# Refining a Nanobody Interface on a Bacterial Lysozyme

The target is a lysozyme from a Prevotellaceae bacterium, an enzyme of the family that cuts bacterial cell walls; the chain shown may be one domain of it. The binder is a nanobody, a single antibody domain that recognizes its target mainly through three loops, CDR1 to CDR3. Both chains are numbered sequentially from their first residue.

Target sequence: MNPYNDSKGFATIGVGHLLHKSKVTDADRRAWTRFTKNDAKKLLMKDLKETFEPKIHALVKVPLSQNEYDAICSFAFNIGVGRGFPSSEFLKELNKGHYDGTQMLHWRRPSEIIGRRKKEVELFNHGVY

Starting nanobody: EVQLLESGGGLVQPGGSLRLSCAASGRTDRILELAWFRQAPGKERELVSEININGAIYYADSVKGRFTISRDNSKNTLYLQMNSLKPEDTAVYYCNAQALISKKFIDYWGQGTLVTVSS

Modelled complex:
Amino acid sequence: MNPYNDSKGFATIGVGHLLHKSKVTDADRRAWTRFTKNDAKKLLMKDLKETFEPKIHALVKVPLSQNEYDAICSFAFNIGVGRGFPSSEFLKELNKGHYDGTQMLHWRRPSEIIGRRKKEVELFNHGVY
Amino acid sequence: EVQLLESGGGLVQPGGSLRLSCAASGRTDRILELAWFRQAPGKERELVSEININGAIYYADSVKGRFTISRDNSKNTLYLQMNSLKPEDTAVYYCNAQALISKKFIDYWGQGTLVTVSS
């Protein structure tokens, strides 16, 4: 992925991420010649974290204790705050006032995440960190 | 922008297998989740399976044990291996990508590929 000038002539990379308010230079190109798929993933994760908590606050319509909030954040981050969490049976039941963390166990694949899921249930239901 | 193109649909007998493919292009570096949905005539579109960048995988109960979702990151391609097909699996199958574009979660859809399971 290479830097480019946006419609205002400003150096830009990615999805309109502003590098600076000037035209793309050879220095800009050199800085991004080693831009890798791993670097793209890091930028994506940074942008996701900036949108994450506002999304959680918009989606959860019931009061939460600190341990319940922490468990939900761990769960939603893992299964996805864009679709997985918003469409989950857990969130639907929670917003009806049913505080039952065991609904998170519906999202136990691949098998490597089962331990994580069980810990999230214990944190939500019982405050066990 | 993300573009998605499905392939691999067709007519198959009950008990048979098909492998669906979905080639993604464009801003694939911004994709958070890839999924297969399906829509049978007269029914709402339903989520069949998804895989996200954290490796979490979901299967609808109706397909667990019969369908396998996978992806090949080097080819930006999503797959759905469909085994032990039943007439109730007959539907148009859609590839979906959810991407984070300019701080918004945006869904992109393919045109769909028809799977017919006929006894």
């Amino acid at each position: 992925m290479n830097p480019y000038n946006d419609s205002k002539g400003f150096a830009t990379i990615g999805v309109g991420h502003l590098l600076h308010k000037s035209k793309v230079t050879d220095a800009d190109r050199r800085a991004w010649t080693r831009f890798t798929k791993n670097d793209a993933k890091k930028l994506l994760m940074k942008d996701l974290k900036e949108t994450f908590e506002p999304k959680i606050h918009a989606l959860v319509k019931v009061p939460l204790s600190q341990n319940e909030y922490d468990a939900i954040c761990s769960f939603a981050f893992n299964i996805g705050v864009g679709r997985g969490f918003p469409s989950s049976e857990f969130l639907k039941e929670l917003n009806k006032g049913h505080y039952d963390g065991t609904q998170m166990l519906h999202w136990r694949r691949p098998s490597e995440i089962i331990g994580r899921r069980k810990k999230e249930v214990e944190l939500f239901n019982h405050g066990v960190y | 922008e993300v573009q998605l193109l499905e392939s691999g649909g067709g007519l198959v007998q009950p008990g048979g297998s098909l492998r669906l493919s979905c080639a993604a292009s464009g801003r694939t570096d911004r994709i958070l989740e890839l999924a297969w949905f399906r829509q049978a005539p007269g029914k709402e579109r339903e989520l069949v399976s998804e895989i996200n960048i954290n490796g979490a995988i979901y299967y609808a109960d109706s397909v667990k044990g019969r369908f396998t979702i996978s992806r090949d990151n080097s080819k930006n391609t999503l797959y759905l291996q469909m085994n032990s097909l039943k007439p109730e699996d007959t539907a148009v199958y859609y590839c979906n990508a959810q991407a984070l574009i300019s701080k918004k979660f945006i869904d992109y859809w393919g045109q769909g590929t028809l799977v017919t399971v006929s006894s």

Every structure here is modelled, and every effect on binding is a computed judgement of how well the modelled interface holds together, not a measurement.

In the starting model, the nanobody covers a target helix carrying Leu44, Asp47 and Leu48, and the loop around Arg83. Binder Leu32, Leu100 and Phe105 supply apolar contact to the helix, while binder Arg30 pairs with target Asp47. Target Arg83 is ringed by binder acids Glu33, Glu50 and Asp107. In CDR2, the side chains of Asn52 and Asn54 hydrogen-bond to the target backbone at Phe77 to Ile79, and Ala56 rests on Asn78. This design is the first template.

## Glu33Leu with Asn96Phe

Both changes face target Arg83. Glu33, in CDR1, forms a salt bridge with it, and Asn96, in CDR3, a hydrogen bond. Leucine and phenylalanine can do neither.

Honestly, the Glu33Leu, Asn96Phe variant looks like a large step backward in the prediction, and the template stays. The model finds no trustworthy placement, so there are no new contacts to read. A likely reason is that two apolar groups leave the charge of Arg83 poorly answered.

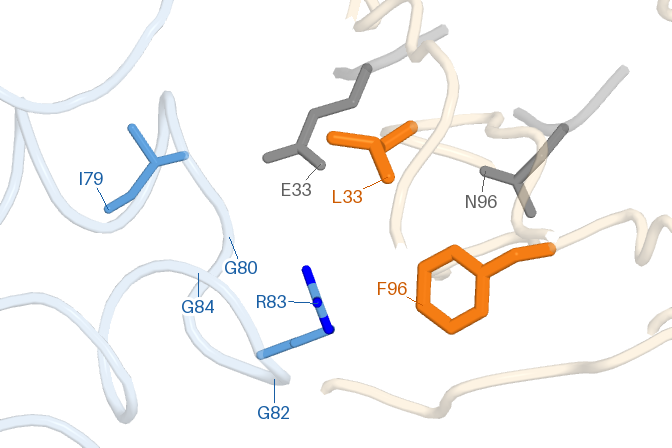
Glu33Leu and Asn96Phe near target Arg83, with old side chains gray, new ones orange and target residues blue. These views use one predicted model apiece and draw its polar contacts as dashes; some don't hold up in repeat predictions, and the text doesn't count them.

## Leu100Ile with Phe105Ile

Both residues belong to CDR3. Leu100 lies against target Leu44, Asp47 and Leu48; Phe105 covers Leu48, Val81 and Gly82.

The variant is predicted to be a much worse binder than the template, which is kept. Its modelled pose is too uncertain to interpret. Isoleucine is still apolar, so polarity is not the issue; the lost size and aromaticity at 105 may be, though the pair cannot be separated.

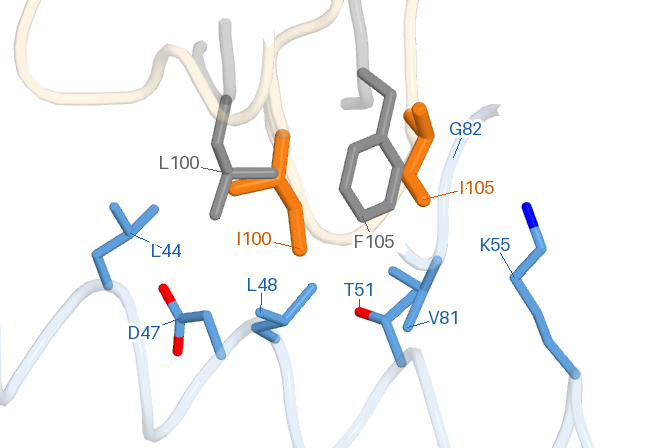
Leu100Ile and Phe105Ile beside target Leu44, Leu48 and Val81.

## Asp29Ser with Tyr59Asn

Asp29, in CDR1, touches target Met1. Tyr59, at the end of CDR2, lies against target Arg109.

Once Asp29Ser and Tyr59Asn are introduced, the predicted interaction weakens, and the template is unchanged. Ser29 now only grazes target Ala40 and Leu44, and Asn59 has just a marginal contact with Arg109. The smaller side chains probably cover less of the target, but which change matters more is unresolved.

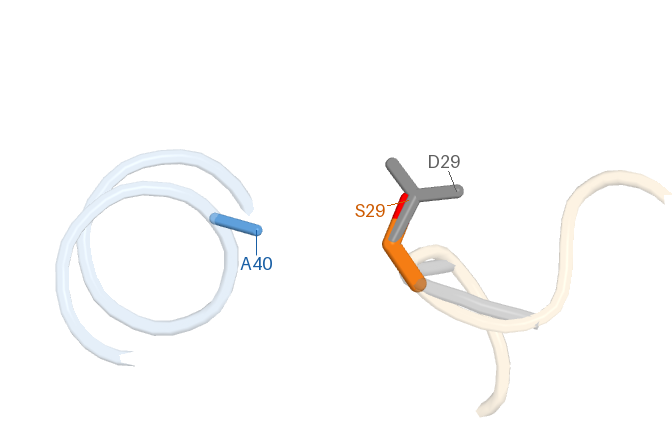
Asp29Ser near target Ala40, with the old binder laid onto the new pose.

## Ala56Ile

Ala56, in CDR2, makes a small contact with target Asn78. Isoleucine extends the side chain while keeping it apolar.

Honestly, the Ala56Ile variant looks like an improvement, as predicted binding goes, and it becomes the new template. Ile56 still meets Asn78 and now also reaches target Ile79, Trp107 and Ile113. The likely gain is apolar surface buried against apolar neighbors, and as the only change, it earns the credit.

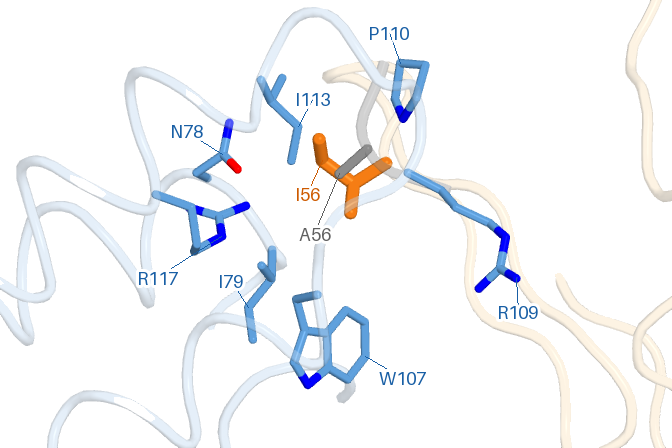
Ala56Ile among target Asn78, Ile79, Trp107 and Ile113.

## Ile53Phe

Ile53, also in CDR2, sits against target Met45. Phenylalanine is larger and aromatic.

The Ile53Phe variant is predicted to be neither a better nor a worse binder than the template, so Ile53 remains for now. Phe53 touches Met45 and adds target Leu48 and Phe77. The wider contact brings no clear gain, and the contacts do not say why.

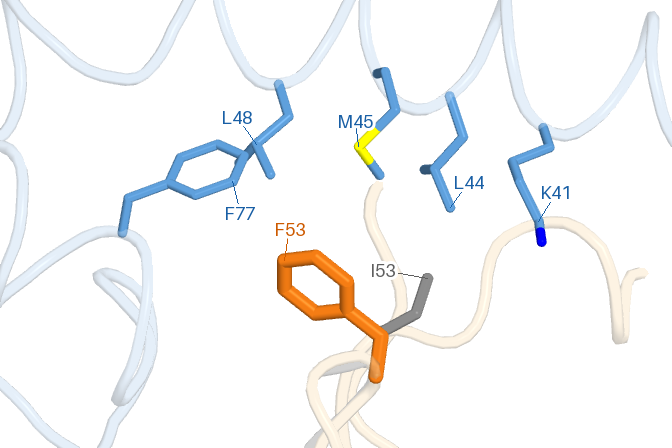
Ile53Phe near target Met45, Leu48 and Phe77.

## Glu33Asp with Ile53Phe

Ile53Phe returns, now joined by a change in CDR1. Glu33 forms a salt bridge with target Arg83 and a hydrogen bond to its backbone; aspartate keeps the negative charge on a shorter side chain.

Once Glu33Asp and Ile53Phe are introduced together, the interaction is predicted to strengthen, and both are carried forward. Yet Asp33 has only a faint contact with Arg83, and Phe53 touches Met45 alone. Since Ile53Phe made little difference by itself, the gain points to Glu33Asp or to the combination. The contacts do not explain it, though Glu50 and Asp107 remain as acidic partners for Arg83.

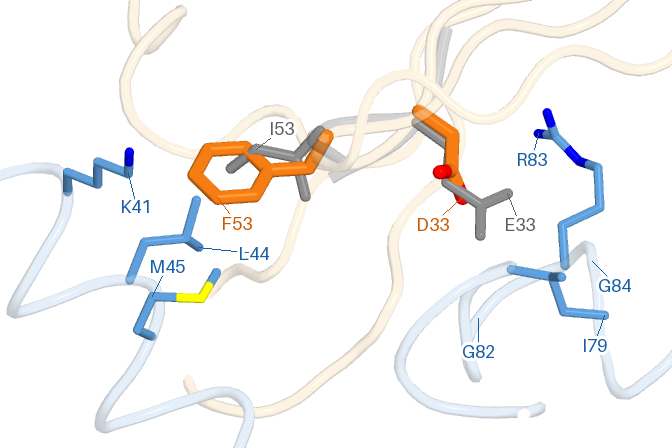
Glu33Asp and Ile53Phe, with target Arg83 and Met45 among the residues drawn.

## Tyr59Ala with Gln98Arg

Tyr59 lies on target Arg109. Gln98, in CDR3, contacts target Gly82 and hydrogen-bonds to its backbone.

Honestly, the Tyr59Ala, Gln98Arg variant looks like a big step backward by prediction, and the template stands. No dependable pose emerges. One plausible cause is that Arg98 brings a positive charge close to the target's own Arg83, although Tyr59Ala also strips away an aromatic ring.

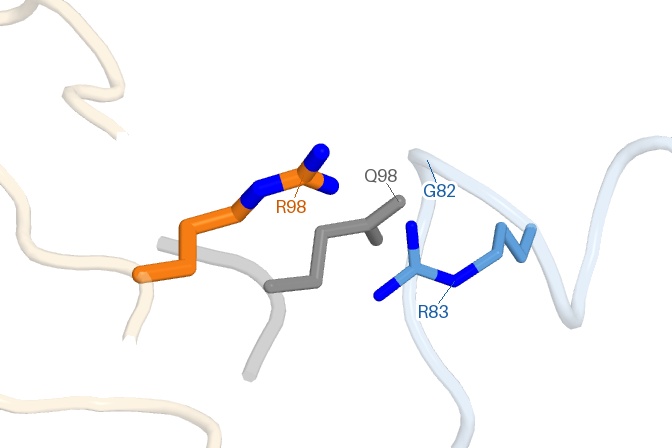
Gln98Arg beside target Gly82 and Arg83.

## Tyr58Trp with Asp107Glu

Tyr58, in CDR2, stacks its bulk on target Trp107. Asp107, in CDR3, forms a salt bridge with target Arg83. Each change preserves the general character of the side chain.

The variant is predicted to be a worse binder than the template, which is retained. Trp58 still contacts Trp107, but Glu107 hardly meets Arg83. The lost salt bridge is the likelier cause, suggesting that the acid's length matters here as well as its charge.

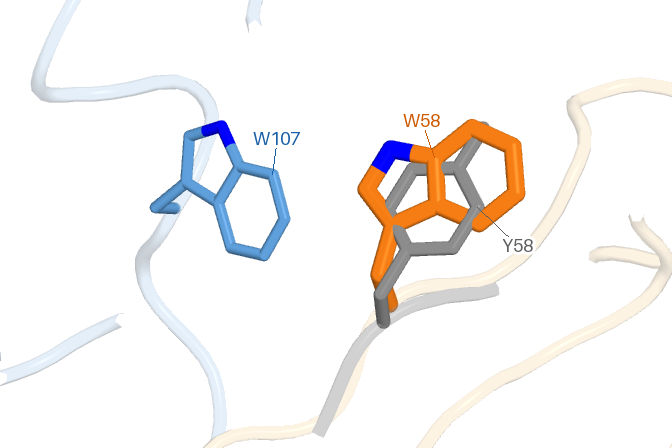
Tyr58Trp against target Trp107.

## Arg30Leu with Gln98Leu

Arg30, in CDR1, contacts target Leu44 and forms a salt bridge with Asp47. Gln98 again starts with its contact and hydrogen bond at Gly82. Both become leucine.

Once Arg30Leu and Gln98Leu are introduced, the predicted interaction weakens, so neither is kept. Leu30 shifts to target Val15, while Leu98 touches Gly82 and Arg83. Elsewhere, binder Arg27 gains Tyr4 and the backbone of Ser102 gains a hydrogen bond with that of Gly16, but Ile56 loses Ile79 and Phe105 loses Lys55. Leucine cannot replace the charge pairing with Asp47, a likely part of the cost.

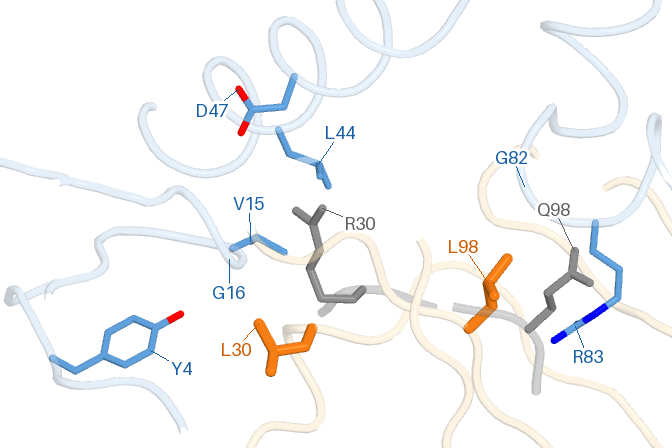
Arg30Leu and Gln98Leu, with target Val15, Asp47, Gly82 and Arg83 among the residues drawn.

## Leu32Trp with Asn52Leu

Leu32, in CDR1, nestles against target Leu44 and Leu48. The side chain of Asn52, in CDR2, hydrogen-bonds to the backbone of target Asn78 and Ile79.

Honestly, the Leu32Trp, Asn52Leu variant looks like a severe step backward in the model's view, and the template holds. The prediction does not commit to a binding arrangement. Leucine at 52 cannot make the old hydrogen bonds, and tryptophan at 32 may be too bulky; the two effects are not separable.

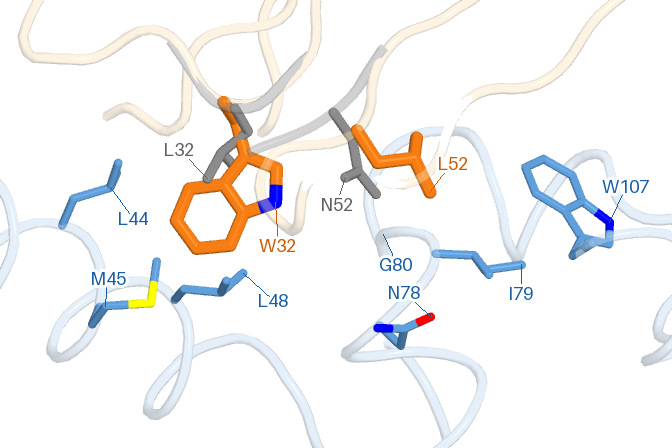
Leu32Trp and Asn52Leu near target Leu44, Leu48, Asn78 and Ile79, with the variant laid onto the earlier design's pose.

## Phe53Pro with Leu100Tyr

Phe53 rests on target Met45, and Leu100 on target Leu44, Asp47 and Leu48. Proline is rigid and smaller; tyrosine is larger and carries a polar hydroxyl.

The variant is predicted to be a far worse binder than the template, which remains in place. Without a reliable pose, its contacts cannot be compared. Tyrosine may suit the leucine-lined helix surface less well, but proline's stiffening of CDR2 could equally contribute.

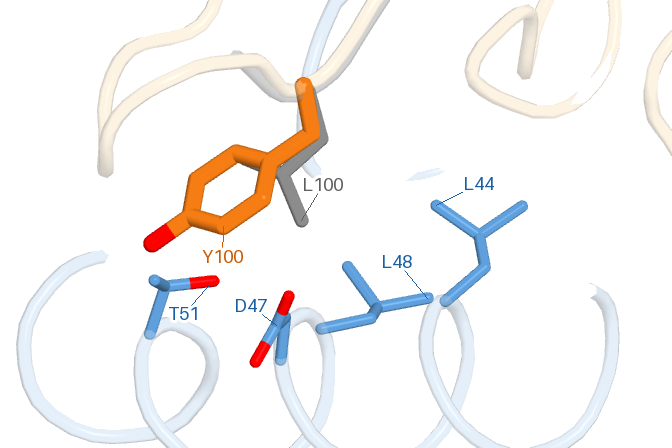
Leu100Tyr near target Leu44, Asp47 and Leu48, with the variant laid onto the earlier design's pose.

## Ile56Asp

Ile56 touches target Asn78, Ile79 and Ile113. Aspartate replaces its apolar side chain with a shorter, charged one.

Once Ile56Asp is introduced, the interaction is predicted to weaken greatly, and Ile56 stays. Asp56 has only slight contact with Asn78 and Ile113. Gln98 gains a hydrogen bond to the backbone of Arg83, but Ile57 and Tyr59 lose Arg109, and Lys103 loses its salt bridge with Glu50. A charge facing the target's isoleucines is the probable cause, here from a single change.

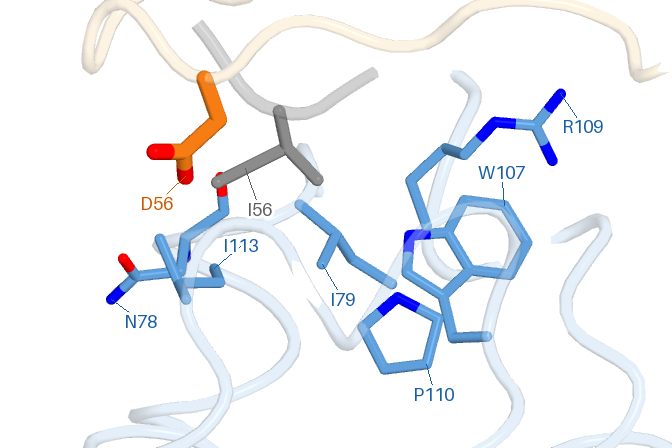
Ile56Asp near target Asn78, Ile79 and Ile113.

## Ile57Val with Gln98Lys

Ile57, in CDR2, forms a backbone-to-backbone hydrogen bond with target Arg109. Gln98 contacts Gly82 and hydrogen-bonds to its backbone.

Honestly, the Ile57Val, Gln98Lys variant looks like a marked step backward in predicted binding, and the template persists. The modelled complex is too ill-defined to show new contacts. Ile57Val is a mild change, so the likelier culprit is Lys98, whose positive charge would lie near target Arg83.

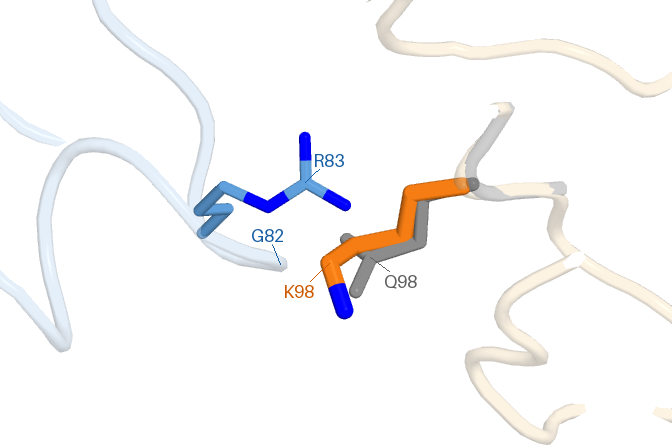
Gln98Lys beside target Gly82 and Arg83, with the variant laid onto the earlier design's pose.

## Phe53Gly with Phe105Tyr

Phe53 touches target Met45. Phe105 covers target Leu48, Lys55, Val81 and Gly82. One change removes a side chain; the other adds a hydroxyl to an aromatic ring.

The variant is predicted to bind neither better nor worse than the template, so both phenylalanines stay. Gly53 only skims target Ala31, Trp32 and Phe35. Tyr105 keeps its predecessor's contacts and adds Thr51, including a hydrogen bond. Asp33 regains a salt bridge with Arg83, while Leu32 loses Leu48. Gains and losses may simply offset each other.

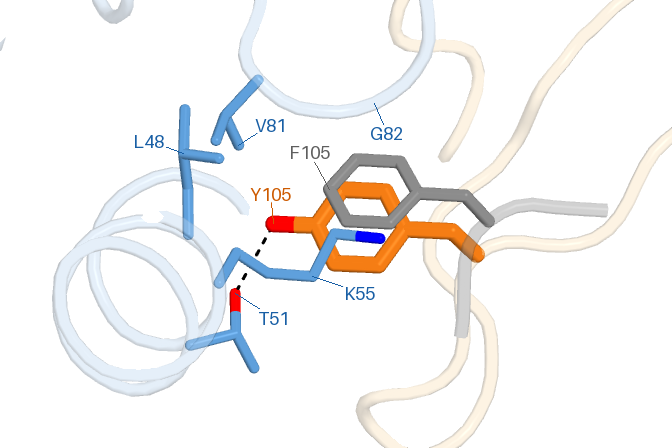
Phe105Tyr near target Leu48, Thr51, Lys55 and Val81.

## Asn52Val with Asn54Ile

These CDR2 side chains both hydrogen-bond to the target backbone: Asn52 at Asn78 and Ile79, Asn54 at Phe77 and Asn78.

Once Asn52Val and Asn54Ile are introduced, the predicted interaction weakens sharply, and both asparagines are retained. Val52 makes only fleeting contacts, Ile54 still touches Phe77 and Asn78, and Ile56 loses Asn78, Ile79 and Ile113. Apolar side chains cannot supply the missing hydrogen bonds, which probably explains much of the loss.

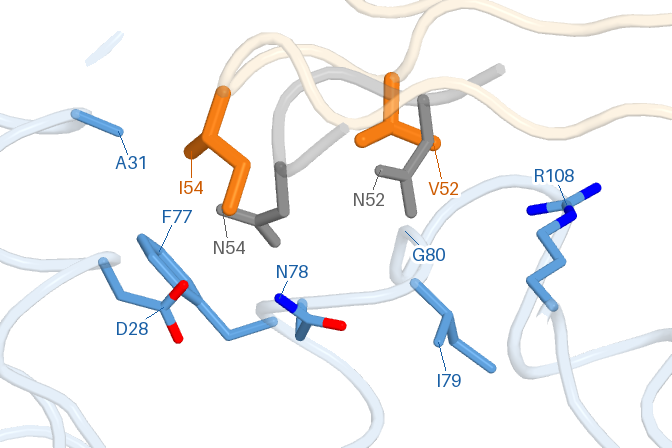
Asn52Val and Asn54Ile near target Phe77, Asn78 and Ile79.

## Ile56Val with Lys103Leu

Ile56 fills the patch formed by target Asn78, Ile79 and Ile113. Lys103, in CDR3, forms a salt bridge with target Glu50 and touches Thr51. Valine is slightly smaller than isoleucine; leucine gives up lysine's charge.

Honestly, the Ile56Val, Lys103Leu variant looks like an improvement on the computed evidence, and it becomes the template. Val56 keeps all three contacts, while Leu103 moves to target Asp47. Gln98 loses its hydrogen bond to Gly82. The contacts do not account for the gain, and the two changes cannot be credited separately.

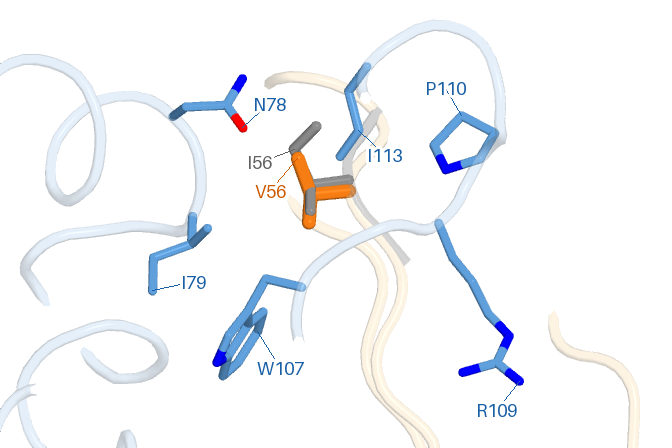
Ile56Val near target Asn78, Ile79 and Ile113.

## Ile31Gly with Gln98Met

Ile31, in CDR1, has only a marginal contact with target Leu44. Gln98 sits on target Gly82.

The variant is predicted to be a much worse binder than the template, which is kept. Gly31 has no lasting contact, and Met98 touches Gly82 and Arg83. Nearby, Arg30 loses Leu44 and Asp47, and Leu32 loses Leu44. Glycine's flexibility may loosen CDR1, though Gln98Met cannot be excluded as a cause.

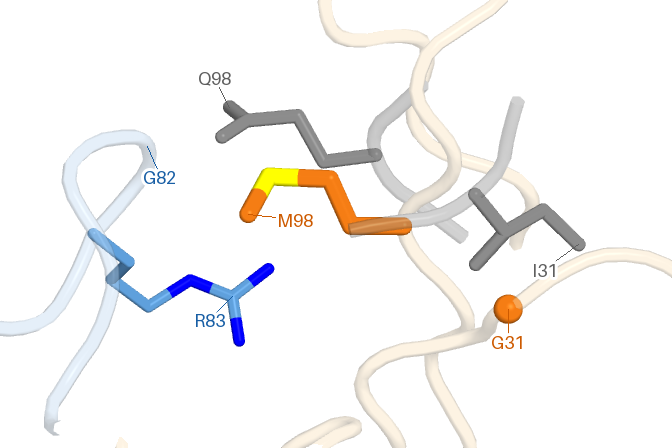
Ile31Gly and Gln98Met, with target Gly82 and Arg83.

## Ile57Gln with Tyr59His

Both changes lie near target Arg109: Ile57 reaches it through a backbone-to-backbone hydrogen bond, Tyr59 through side-chain contact.

Once Ile57Gln and Tyr59His are introduced, the interaction is predicted to persist essentially unaltered, and the template keeps its original residues. Gln57 retains the backbone bond, while His59 barely meets Arg109. Binder Lys64 no longer sits close to the like-charged Arg109. Keeping the backbone bond, which does not rely on side-chain identity, may help explain the tolerance.

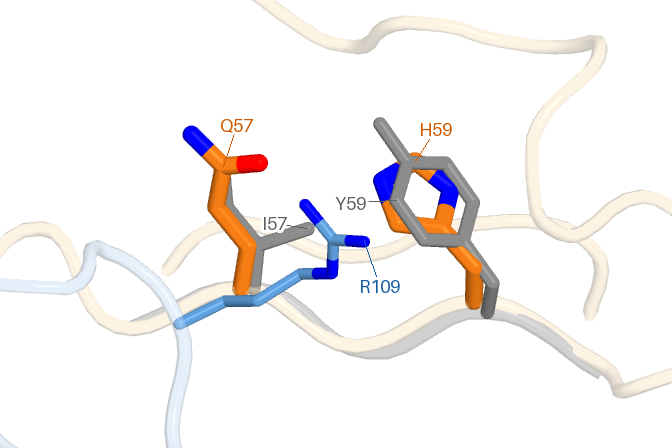
Ile57Gln and Tyr59His near target Arg109.

## The best design

The overall best is the template from Ile56Val with Lys103Leu. Relative to the start, it carries Glu33Asp, Ile53Phe, Ala56Val and Lys103Leu, and it is predicted to be a far better binder.

Final nanobody: EVQLLESGGGLVQPGGSLRLSCAASGRTDRILDLAWFRQAPGKERELVSEINFNGVIYYADSVKGRFTISRDNSKNTLYLQMNSLKPEDTAVYYCNAQALISLKFIDYWGQGTLVTVSS

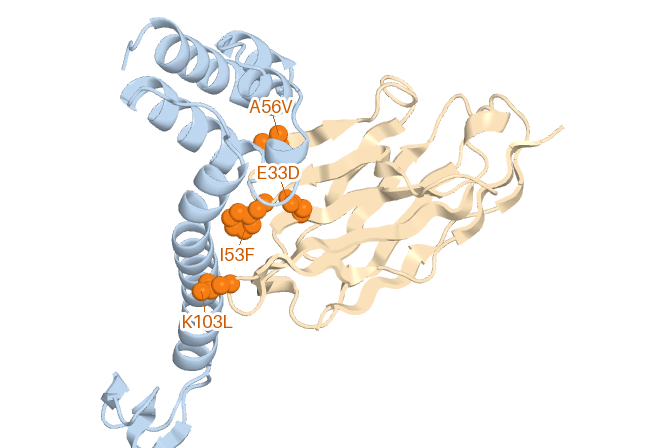
The whole final complex, with the target pale blue, the binder pale orange and the changed side chains as orange spheres.

## What this target wants from a binder

The predictions favor a compact aliphatic side chain at 56, facing target Asn78, Ile79 and Ile113. Isoleucine clearly improves on alanine, valine serves within an improved pair, and aspartate is strongly disfavored.

Beside it, they favor keeping asparagine at 52 and 54, where the side chains can hydrogen-bond to the target backbone. Against the helix, leucine at 32 and 100 and an aromatic residue at 105 look safest, though their replacements were only tried in pairs. Arginine at 30 suits target Asp47.

Around target Arg83, acids at 50 and 107 and asparagine at 96 remain in the best design. Aspartate at 107 seems preferable to glutamate, while at 33 aspartate belongs to an improved pair. Glutamine is the prudent choice at 98: lysine and arginine both appear in sharply losing pairs, and neither leucine nor methionine accompanies a gain.

Other positions look more forgiving. Isoleucine, phenylalanine and glycine all appear workable at 53, but proline is a risk. Position 57 contributes mainly through its backbone, and 59 may accept histidine. At 103, leucine can replace lysine in company with valine at 56, so a lost salt bridge need not mean a weaker predicted interface.